Engineer: What surface of the target does the binder cover?

Analyst: A mostly helical face of the mannitol-specific phosphotransferase enzyme IIA component, with exposed hydrophobic side chains and an acidic patch at one end. The binder is a 71-residue minibinder that lays two helices against it. Every complex here is a model, and every binding outcome is a prediction drawn from those models.

Engineer: The target sequence is: MSNVLEPAQIRVGGIASSVEEAIAEAAGILVAAGAVTPEYQGYMLEREKSVSTYMGNLLAIPHGTNEGKDTILDSALSFVRYDAPIDWAGNEVRFVVGIAGKDGGHLEILSKIAIIFSDDDEVQKLLDAPDAEALYALLAEVNEA

The starting binder, our first template, is: LTEKQRKELVAEFDREVARFNKIIAAMQPKPFSEMSDKELENYLRELGKQYERFARHLRRKYEEAVKKANQ

Modelled complex:
């Protein structure tokens, strides 16, 4: 059973300061995890242009268009927390969760993230987490079947 | 649950449902009218699974609230 998230895919103190940079940062993590080819980044950017992936509660969920499905090698997500919020289509974002779903697995991965981010107390715990290991523990259910 | 506890929990559920629905809607790849029969069948199956997971989450929160109230 392959995990969609490992500690190496979590970054505390992300370095991006714009939507485009944050998508590049997320895509880079997914590439490093072996989950996507470098071309996936372009599909993520195109998806953001059509309808923003800002979801409320400091969260954006960049993911690629369906046309980019062949650049997905495995299901995975990246998780980046930003100390300074990113202006994401006029909204503050502190969490950028890049998503790659092999064979249409996006919805399952996203629903697990959505459950966490729908709960204000859980989001506060994610903000207060001291390091990637603490974030990983809070996100553990994304790896559950 | 006291009346106050129930009111707070219901308000929390309303917020969680609204947020979940927004996030799920964002992942619909195209309007249903544009899906092939195969695409629609697969999407509805997966959507059903995810709403079942969400329902279990809300039920767990309710059960924990009741347990805490009975301490």
């Amino acid at each position: 059973m392959s995990n969609v998230l490992e500690p190496a895919q979590i970054r505390v103190g992300g370095i991006a300061s714009s939507v485009e940079e944050a998508i590049a940062e997320a895509a880079g993590i997914l590439v490093a995890a072996g989950a996507v080819t470098p071309e996936y980044q372009g599909y993520m950017l195109e998806r953001e242009k059509s309808v923003s992936t800002y979801m409320g509660n400091l969260l954006a969920i960049p993911h690629g268009t369906n046309e980019g499905k062949d650049t997905i090698l495995d299901s995975a997500l990246s998780f980046v927390r930003y100390d300074a919020p990113i202006d994401w289509a006029g909204n503050e974002v502190r969490f950028v969760v890049g998503i790659a779903g092999k064979d249409g697995g996006h919805l399952e991965i996203l629903s697990k993230i959505a459950i966490i981010f729908s709960d204000d107390d859980e989001v506060q715990k994610l903000l207060d987490a001291p390091d990637a290991e603490a974030l990983y523990a809070l996100l553990a259910e994304v790896n559950e079947a | 649950l006291t009346e106050k506890q129930r009111k707070e929990l219901v308000a929390e559920f309303d917020r969680e449902v609204a947020r979940f629905n927004k996030i799920i809607a964002a992942m619909q790849p195209k309007p249903f009218s544009e899906m092939s029969d195969k695409e629609l069948e697969n999407y509805l199956r997966e959507l059903g699974k995810q709403y079942e997971r969400f329902a279990r989450h809300l039920r767990r929160k309710y059960e924990e609230a009741v347990k805490k109230a009975n301490q």

What happens if the binder takes Phe20 to Leu and Lys22 to Gln?

Analyst: That candidate is expected to be a weaker binder. In the first helix, Phe20 rests on the target's Ser111, Ala114 and Ile115, and Lys22 on its Met55. The candidate has no reliable modeled placement, so its contacts cannot tell us which substitution matters.

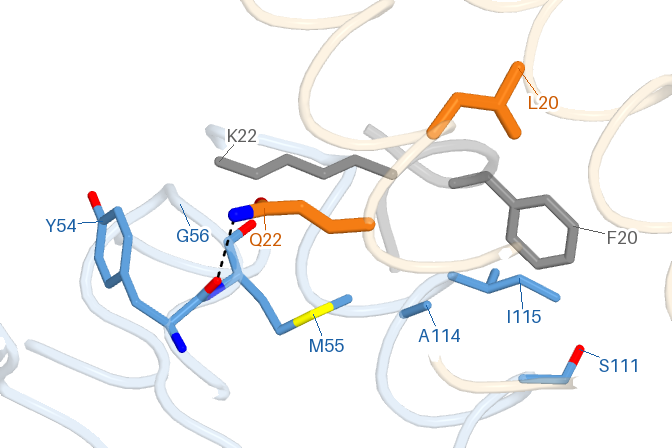
Phe20 to Leu and Lys22 to Gln near the target's Met55, Ala114 and Ile115, with old side chains gray, new ones orange and target residues blue. Throughout, dashed lines are the polar contacts of just the one model drawn; the text counts only contacts that most of the models share.

Engineer: What about Glu12 to Lys with Met27 to Phe?

Analyst: A predicted gain. Glu12 sits near the target's like-charged Asp119, whereas lysine forms a salt bridge with its Asp121. Phe27 keeps methionine's contacts with the target's His63, His106 and Leu110 and adds Ile61 and Ile99. Better charge matching and fuller packing could both contribute, and both substitutions enter the template.

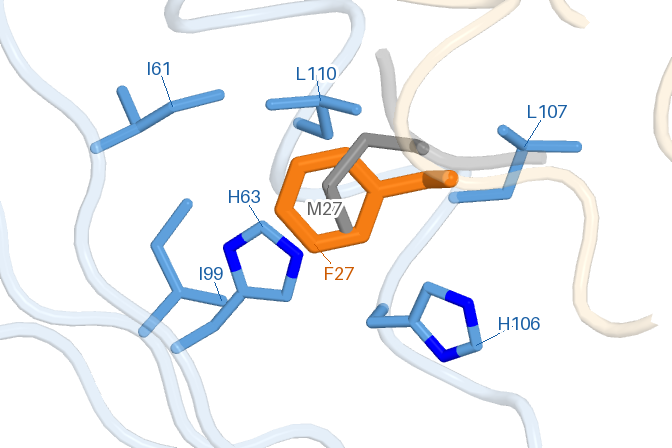
Met27 to Phe among the target's Ile61, His63, Ile99, His106 and Leu110.

Engineer: And Glu46 to Gln, in the second helix?

Analyst: It is predicted to be harmless but no real help. It removes a negative charge near the target's Glu108, yet glutamine only grazes the target's Leu107. The template keeps Glu46.

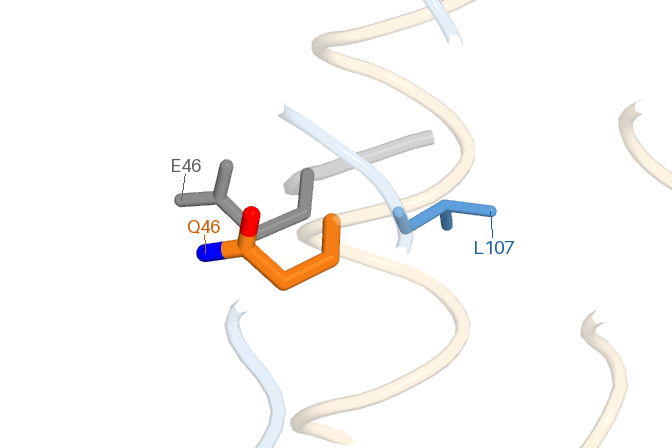
Glu46 to Gln beside the target's Leu107.

Engineer: How does Phe20 to Gln fare?

Analyst: The candidate is predicted to bind more weakly. The ring packs against the target's Ser111, Ala114 and Ile115, while glutamine hardly reaches the latter two. A flexible polar side chain is probably a poor cover for that nonpolar patch, so Phe20 stays.

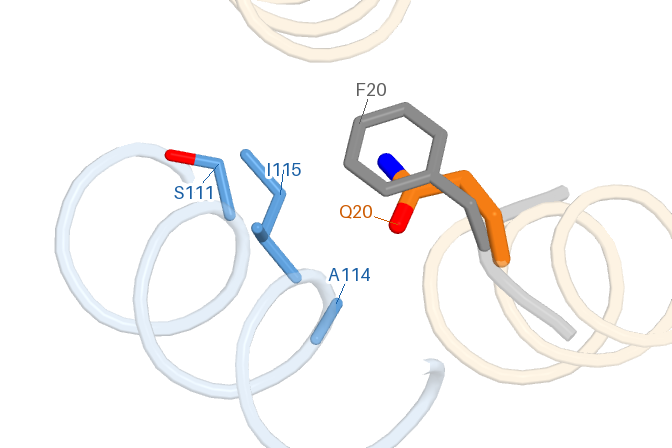
Phe20 to Gln facing the target's Ser111, Ala114 and Ile115.

Engineer: Suppose we combine Ile24 to Thr and Phe27 to Asn.

Analyst: The pair is predicted to be harmful. Ile24 lies on the target's Leu107 and Ser111, but threonine makes no lasting contact. Of the five target residues Phe27 touches, asparagine retains only Leu110. Both replacements are smaller and more polar, so lost hydrophobic packing is the likely cause. Neither is kept.

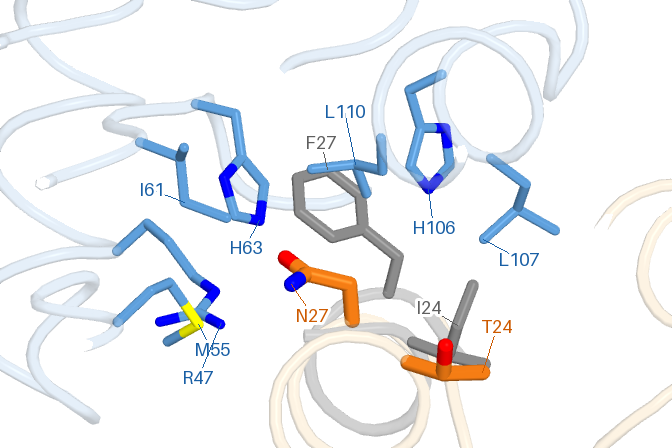
Ile24 to Thr and Phe27 to Asn near the target's Ile61, His63, Leu107 and Leu110.

Engineer: What does Glu16 to Met do?

Analyst: It is expected to make a stronger binder. Both side chains pack against the target's Ser118 and Asp119, but methionine does so without a negative charge, which presumably relieves repulsion. The binder's Lys12 also gains a salt bridge to that aspartate. Met16 joins the template.

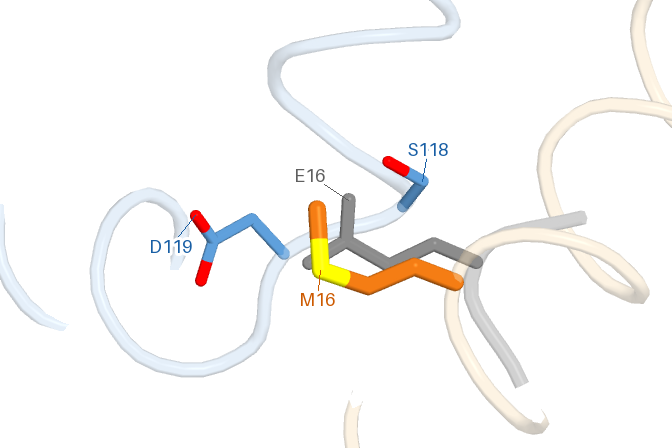
Glu16 to Met against the target's Ser118 and Asp119.

Engineer: And taking Met16 to Glu together with Phe27 to Met?

Analyst: That is a predicted loss. Glutamate puts a negative charge back beside the target's Asp119, and Met27 misses the target's Ile99, which the ring reaches. Either could matter, and the template keeps Met16 and Phe27.

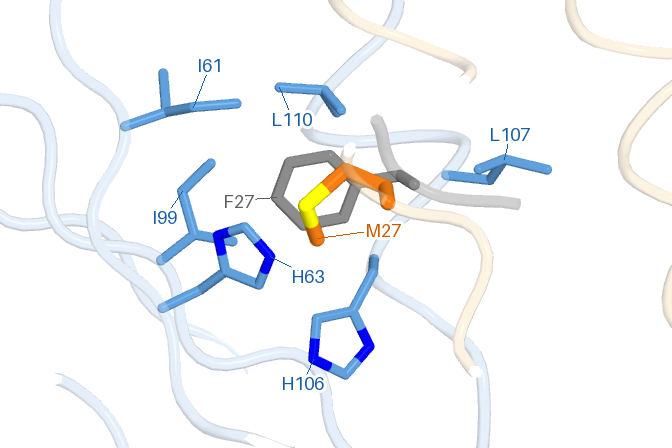
Phe27 to Met near the target's Ile61, His63, Ile99 and Leu110.

Engineer: How about Met16 to Thr with Leu47 to Phe?

Analyst: Weaker binding is predicted, so neither carries forward. Threonine touches the target's Ser118 but no longer its Asp119, and the binder's Lys12 loses its bridge to that aspartate. In the second helix, Leu47 packs on the target's Leu107, which phenylalanine only brushes despite its size. The two effects cannot be separated.

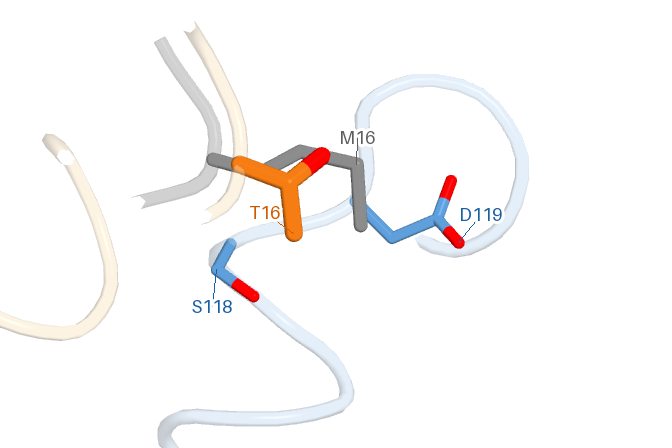
Met16 to Thr beside the target's Ser118 and Asp119.

Engineer: What comes of Met16 to Pro and Lys22 to Arg?

Analyst: A large predicted loss, leaving the template as it is. Arg22 rests on the target's Met55 just as lysine does. Pro16 retains only the target's Ser118, and the binder's Lys12 loses both salt bridges. Proline cannot donate a helical backbone hydrogen bond, so it may distort this stretch.

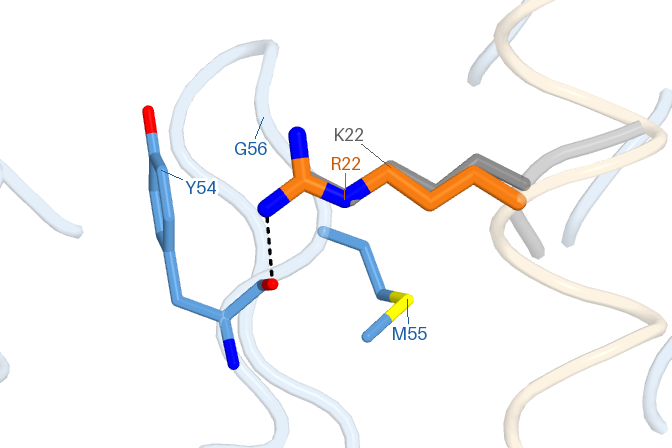
Lys22 to Arg near the target's Tyr54, Met55 and Gly56.

Engineer: And Phe20 to Pro with Phe27 to Met?

Analyst: This candidate is expected to be a far weaker binder, and it is set aside. The prediction settles on no dependable complex, so there are no new contacts to read. Removing two packed rings while placing proline within a helix plausibly undermines both interface and fold.

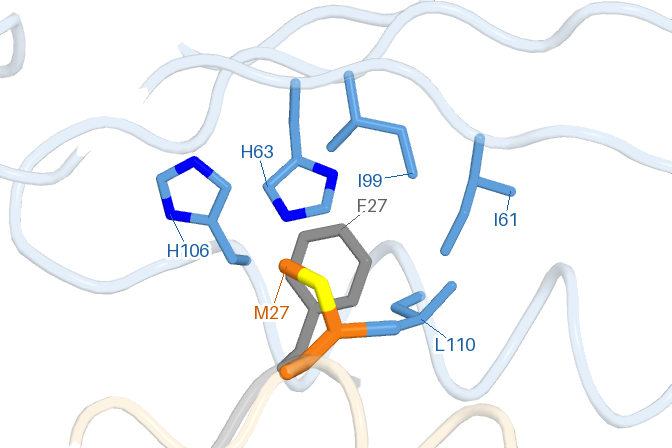
Phe27 to Met with the target's Ile61, His63, His106 and Leu110.

Engineer: What does Lys22 to Arg do alone?

Analyst: Predicted binding is essentially unchanged. Arginine keeps the contact with the target's Met55 and adds a hydrogen bond to the backbone of its Tyr54, without evident benefit. That points to proline as the trouble in the earlier pairing with Pro16. Lys22 remains.

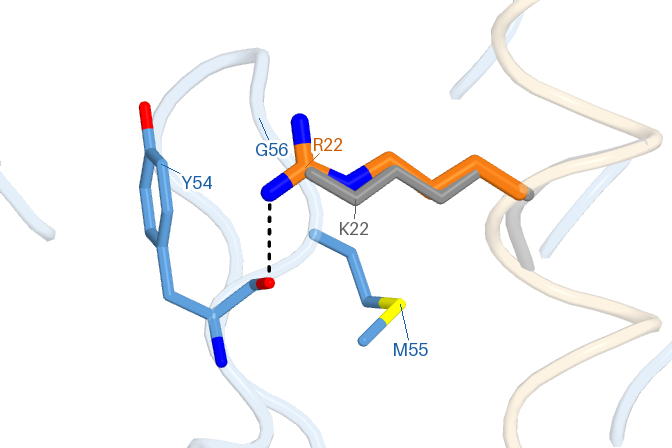
Lys22 to Arg alongside the target's Tyr54 and Met55.

Engineer: What about Glu46 to Met?

Analyst: Neither a gain nor a loss is predicted. Methionine drops the negative charge near the target's Glu108 but only skims that residue and Leu107. As with glutamine, neutralizing this position alone seems to achieve little, and the template is unchanged.

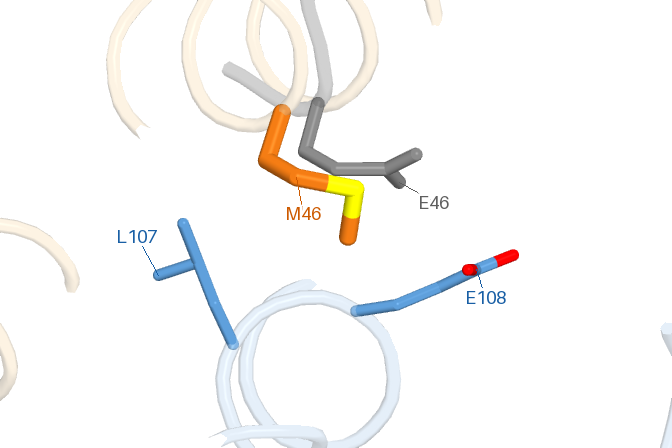
Glu46 to Met near the target's Leu107 and Glu108.

Engineer: And Ile23 to Met, in the first helix?

Analyst: The candidate is predicted to bind more tightly. Both residues touch the target's Met55 and Ala114, but methionine trades Leu110 for Phe117. Its longer, unbranched chain may fit this hydrophobic spot better. Elsewhere, the binder's Arg53 gains a hydrogen bond to the backbone of the target's Ala145, while Gln50 loses one to the target's Ser111. Met23 goes into the template.

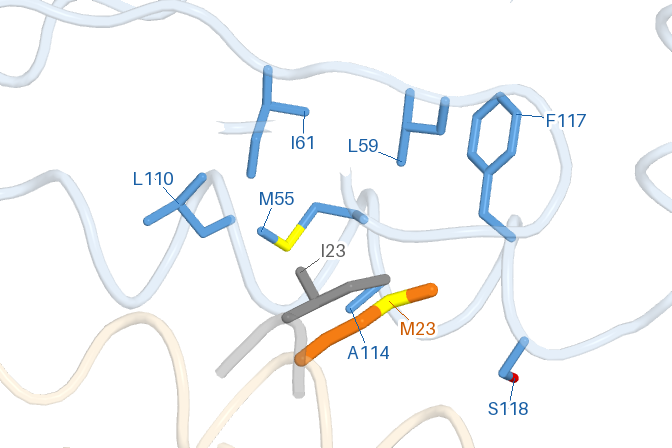
Ile23 to Met among the target's Met55, Leu110, Ala114 and Phe117.

Engineer: How does Ile24 to Pro turn out?

Analyst: It is predicted to be harmful. Isoleucine packs on the target's Ser111, while proline holds no steady contact. The binder's Met23 also loses the target's Phe117, and Phe27 loses the target's Ile61, suggesting a disturbance that spreads along the helix. Ile24 stays.

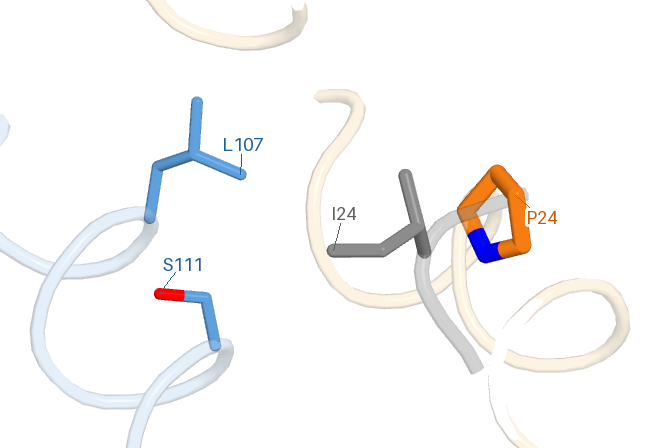
Ile24 to Pro near the target's Leu107 and Ser111.

Engineer: What if we pair Met16 to Ser with Lys61 to Asn?

Analyst: Binding is expected to stay about level. Serine gives up packing on the target's Asp119 but hydrogen-bonds to the backbone of its Ser118. In the second helix, Asn61 replaces salt bridges to the target's Asp119 and Glu122 with a hydrogen bond to Asp119, and sheds a like charge near its Lys125. These exchanges may offset each other. The template keeps Met16 and Lys61.

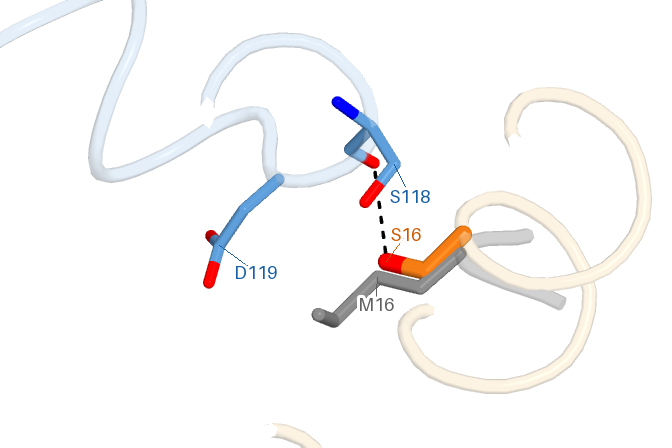
Met16 to Ser next to the target's Ser118 and Asp119.

Engineer: And Glu46 to Gln with Gln50 to Ala?

Analyst: Together they are predicted to be helpful, and both join the template. Gln46 loses the negative charge near the target's Glu108 and packs on its Leu107. Gln50 lies against the target's Glu108 and Ser111, whereas alanine only lightly meets Ser111 and Ile115. The smaller residue may let the helix settle more comfortably, and the binder's His57 gains a hydrogen bond to the target's Asp119. Gln46 alone made little difference on an earlier template, which suggests a role for alanine, though it never appears alone.

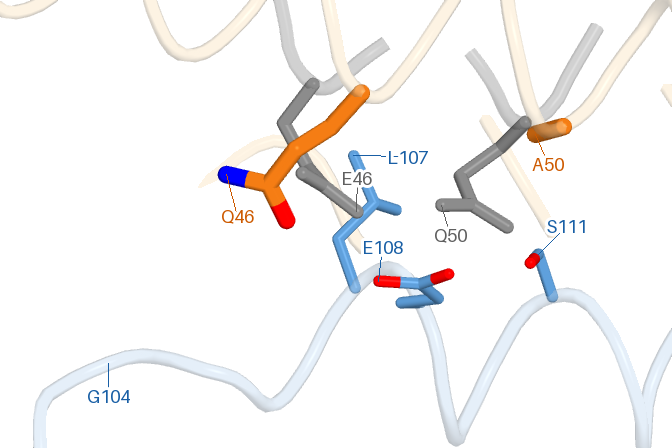
Glu46 to Gln and Gln50 to Ala facing the target's Leu107, Glu108 and Ser111.

Engineer: What about Arg19 to Val with Arg60 to Asn?

Analyst: The prediction is a weaker binder, so both arginines stay. Val19 still touches the target's Ser118 but cannot make arginine's salt bridge to its Asp120. Arg60 only grazes the target's Glu141, and asparagine makes no stable contact. The binder's Lys61 also loses its bridge to the target's Glu122. Less charge pairing with this acidic surface is a plausible cause.

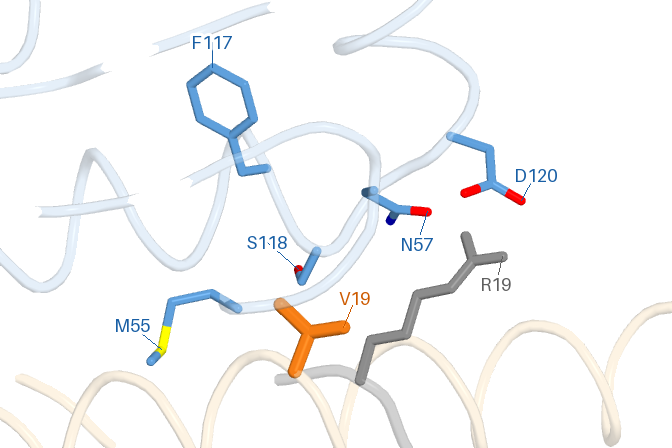
Arg19 to Val near the target's Ser118 and Asp120.

Engineer: Which design comes out best overall?

Analyst: The template carrying Lys12, Met16, Met23, Phe27, Gln46 and Ala50. It has a confidently modeled interface and is predicted to bind far more tightly than the starting design.

Its sequence is: LTEKQRKELVAKFDRMVARFNKMIAAFQPKPFSEMSDKELENYLRQLGKAYERFARHLRRKYEEAVKKANQ

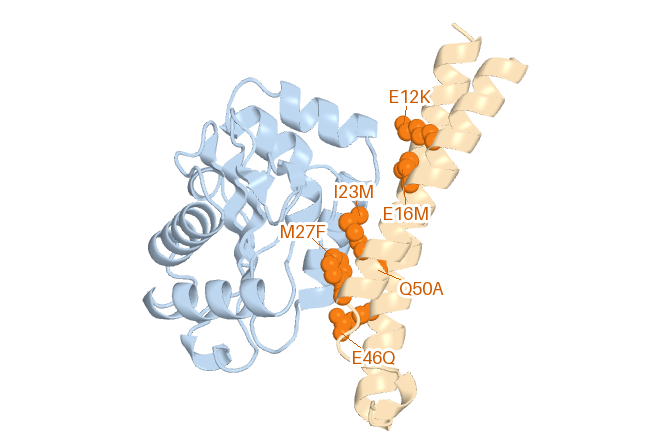
The whole final complex, with the target pale blue, the binder pale orange and side chains that differ from the start as orange spheres.

Engineer: So what does this target want from a binder?

Analyst: The predictions favor large hydrophobic side chains along the first helix: Phe20 over the target's Ala114 and Ile115, Met23 against its Met55 and Ala114, Ile24 on its Ser111, and Phe27 among its Ile61, Leu107 and Leu110.

Around the target's acidic Asp119, Asp120, Asp121 and Glu122, they favor positive charge at binder positions 12 and 19 and an uncharged residue such as methionine at 16. Lys61 pairs with that patch too, though it appears replaceable. In the second helix, they favor neutral Gln46 together with small Ala50.

They disfavor acidic side chains facing the acidic patch, polar replacements in the hydrophobic core of the interface, and proline within the first helix.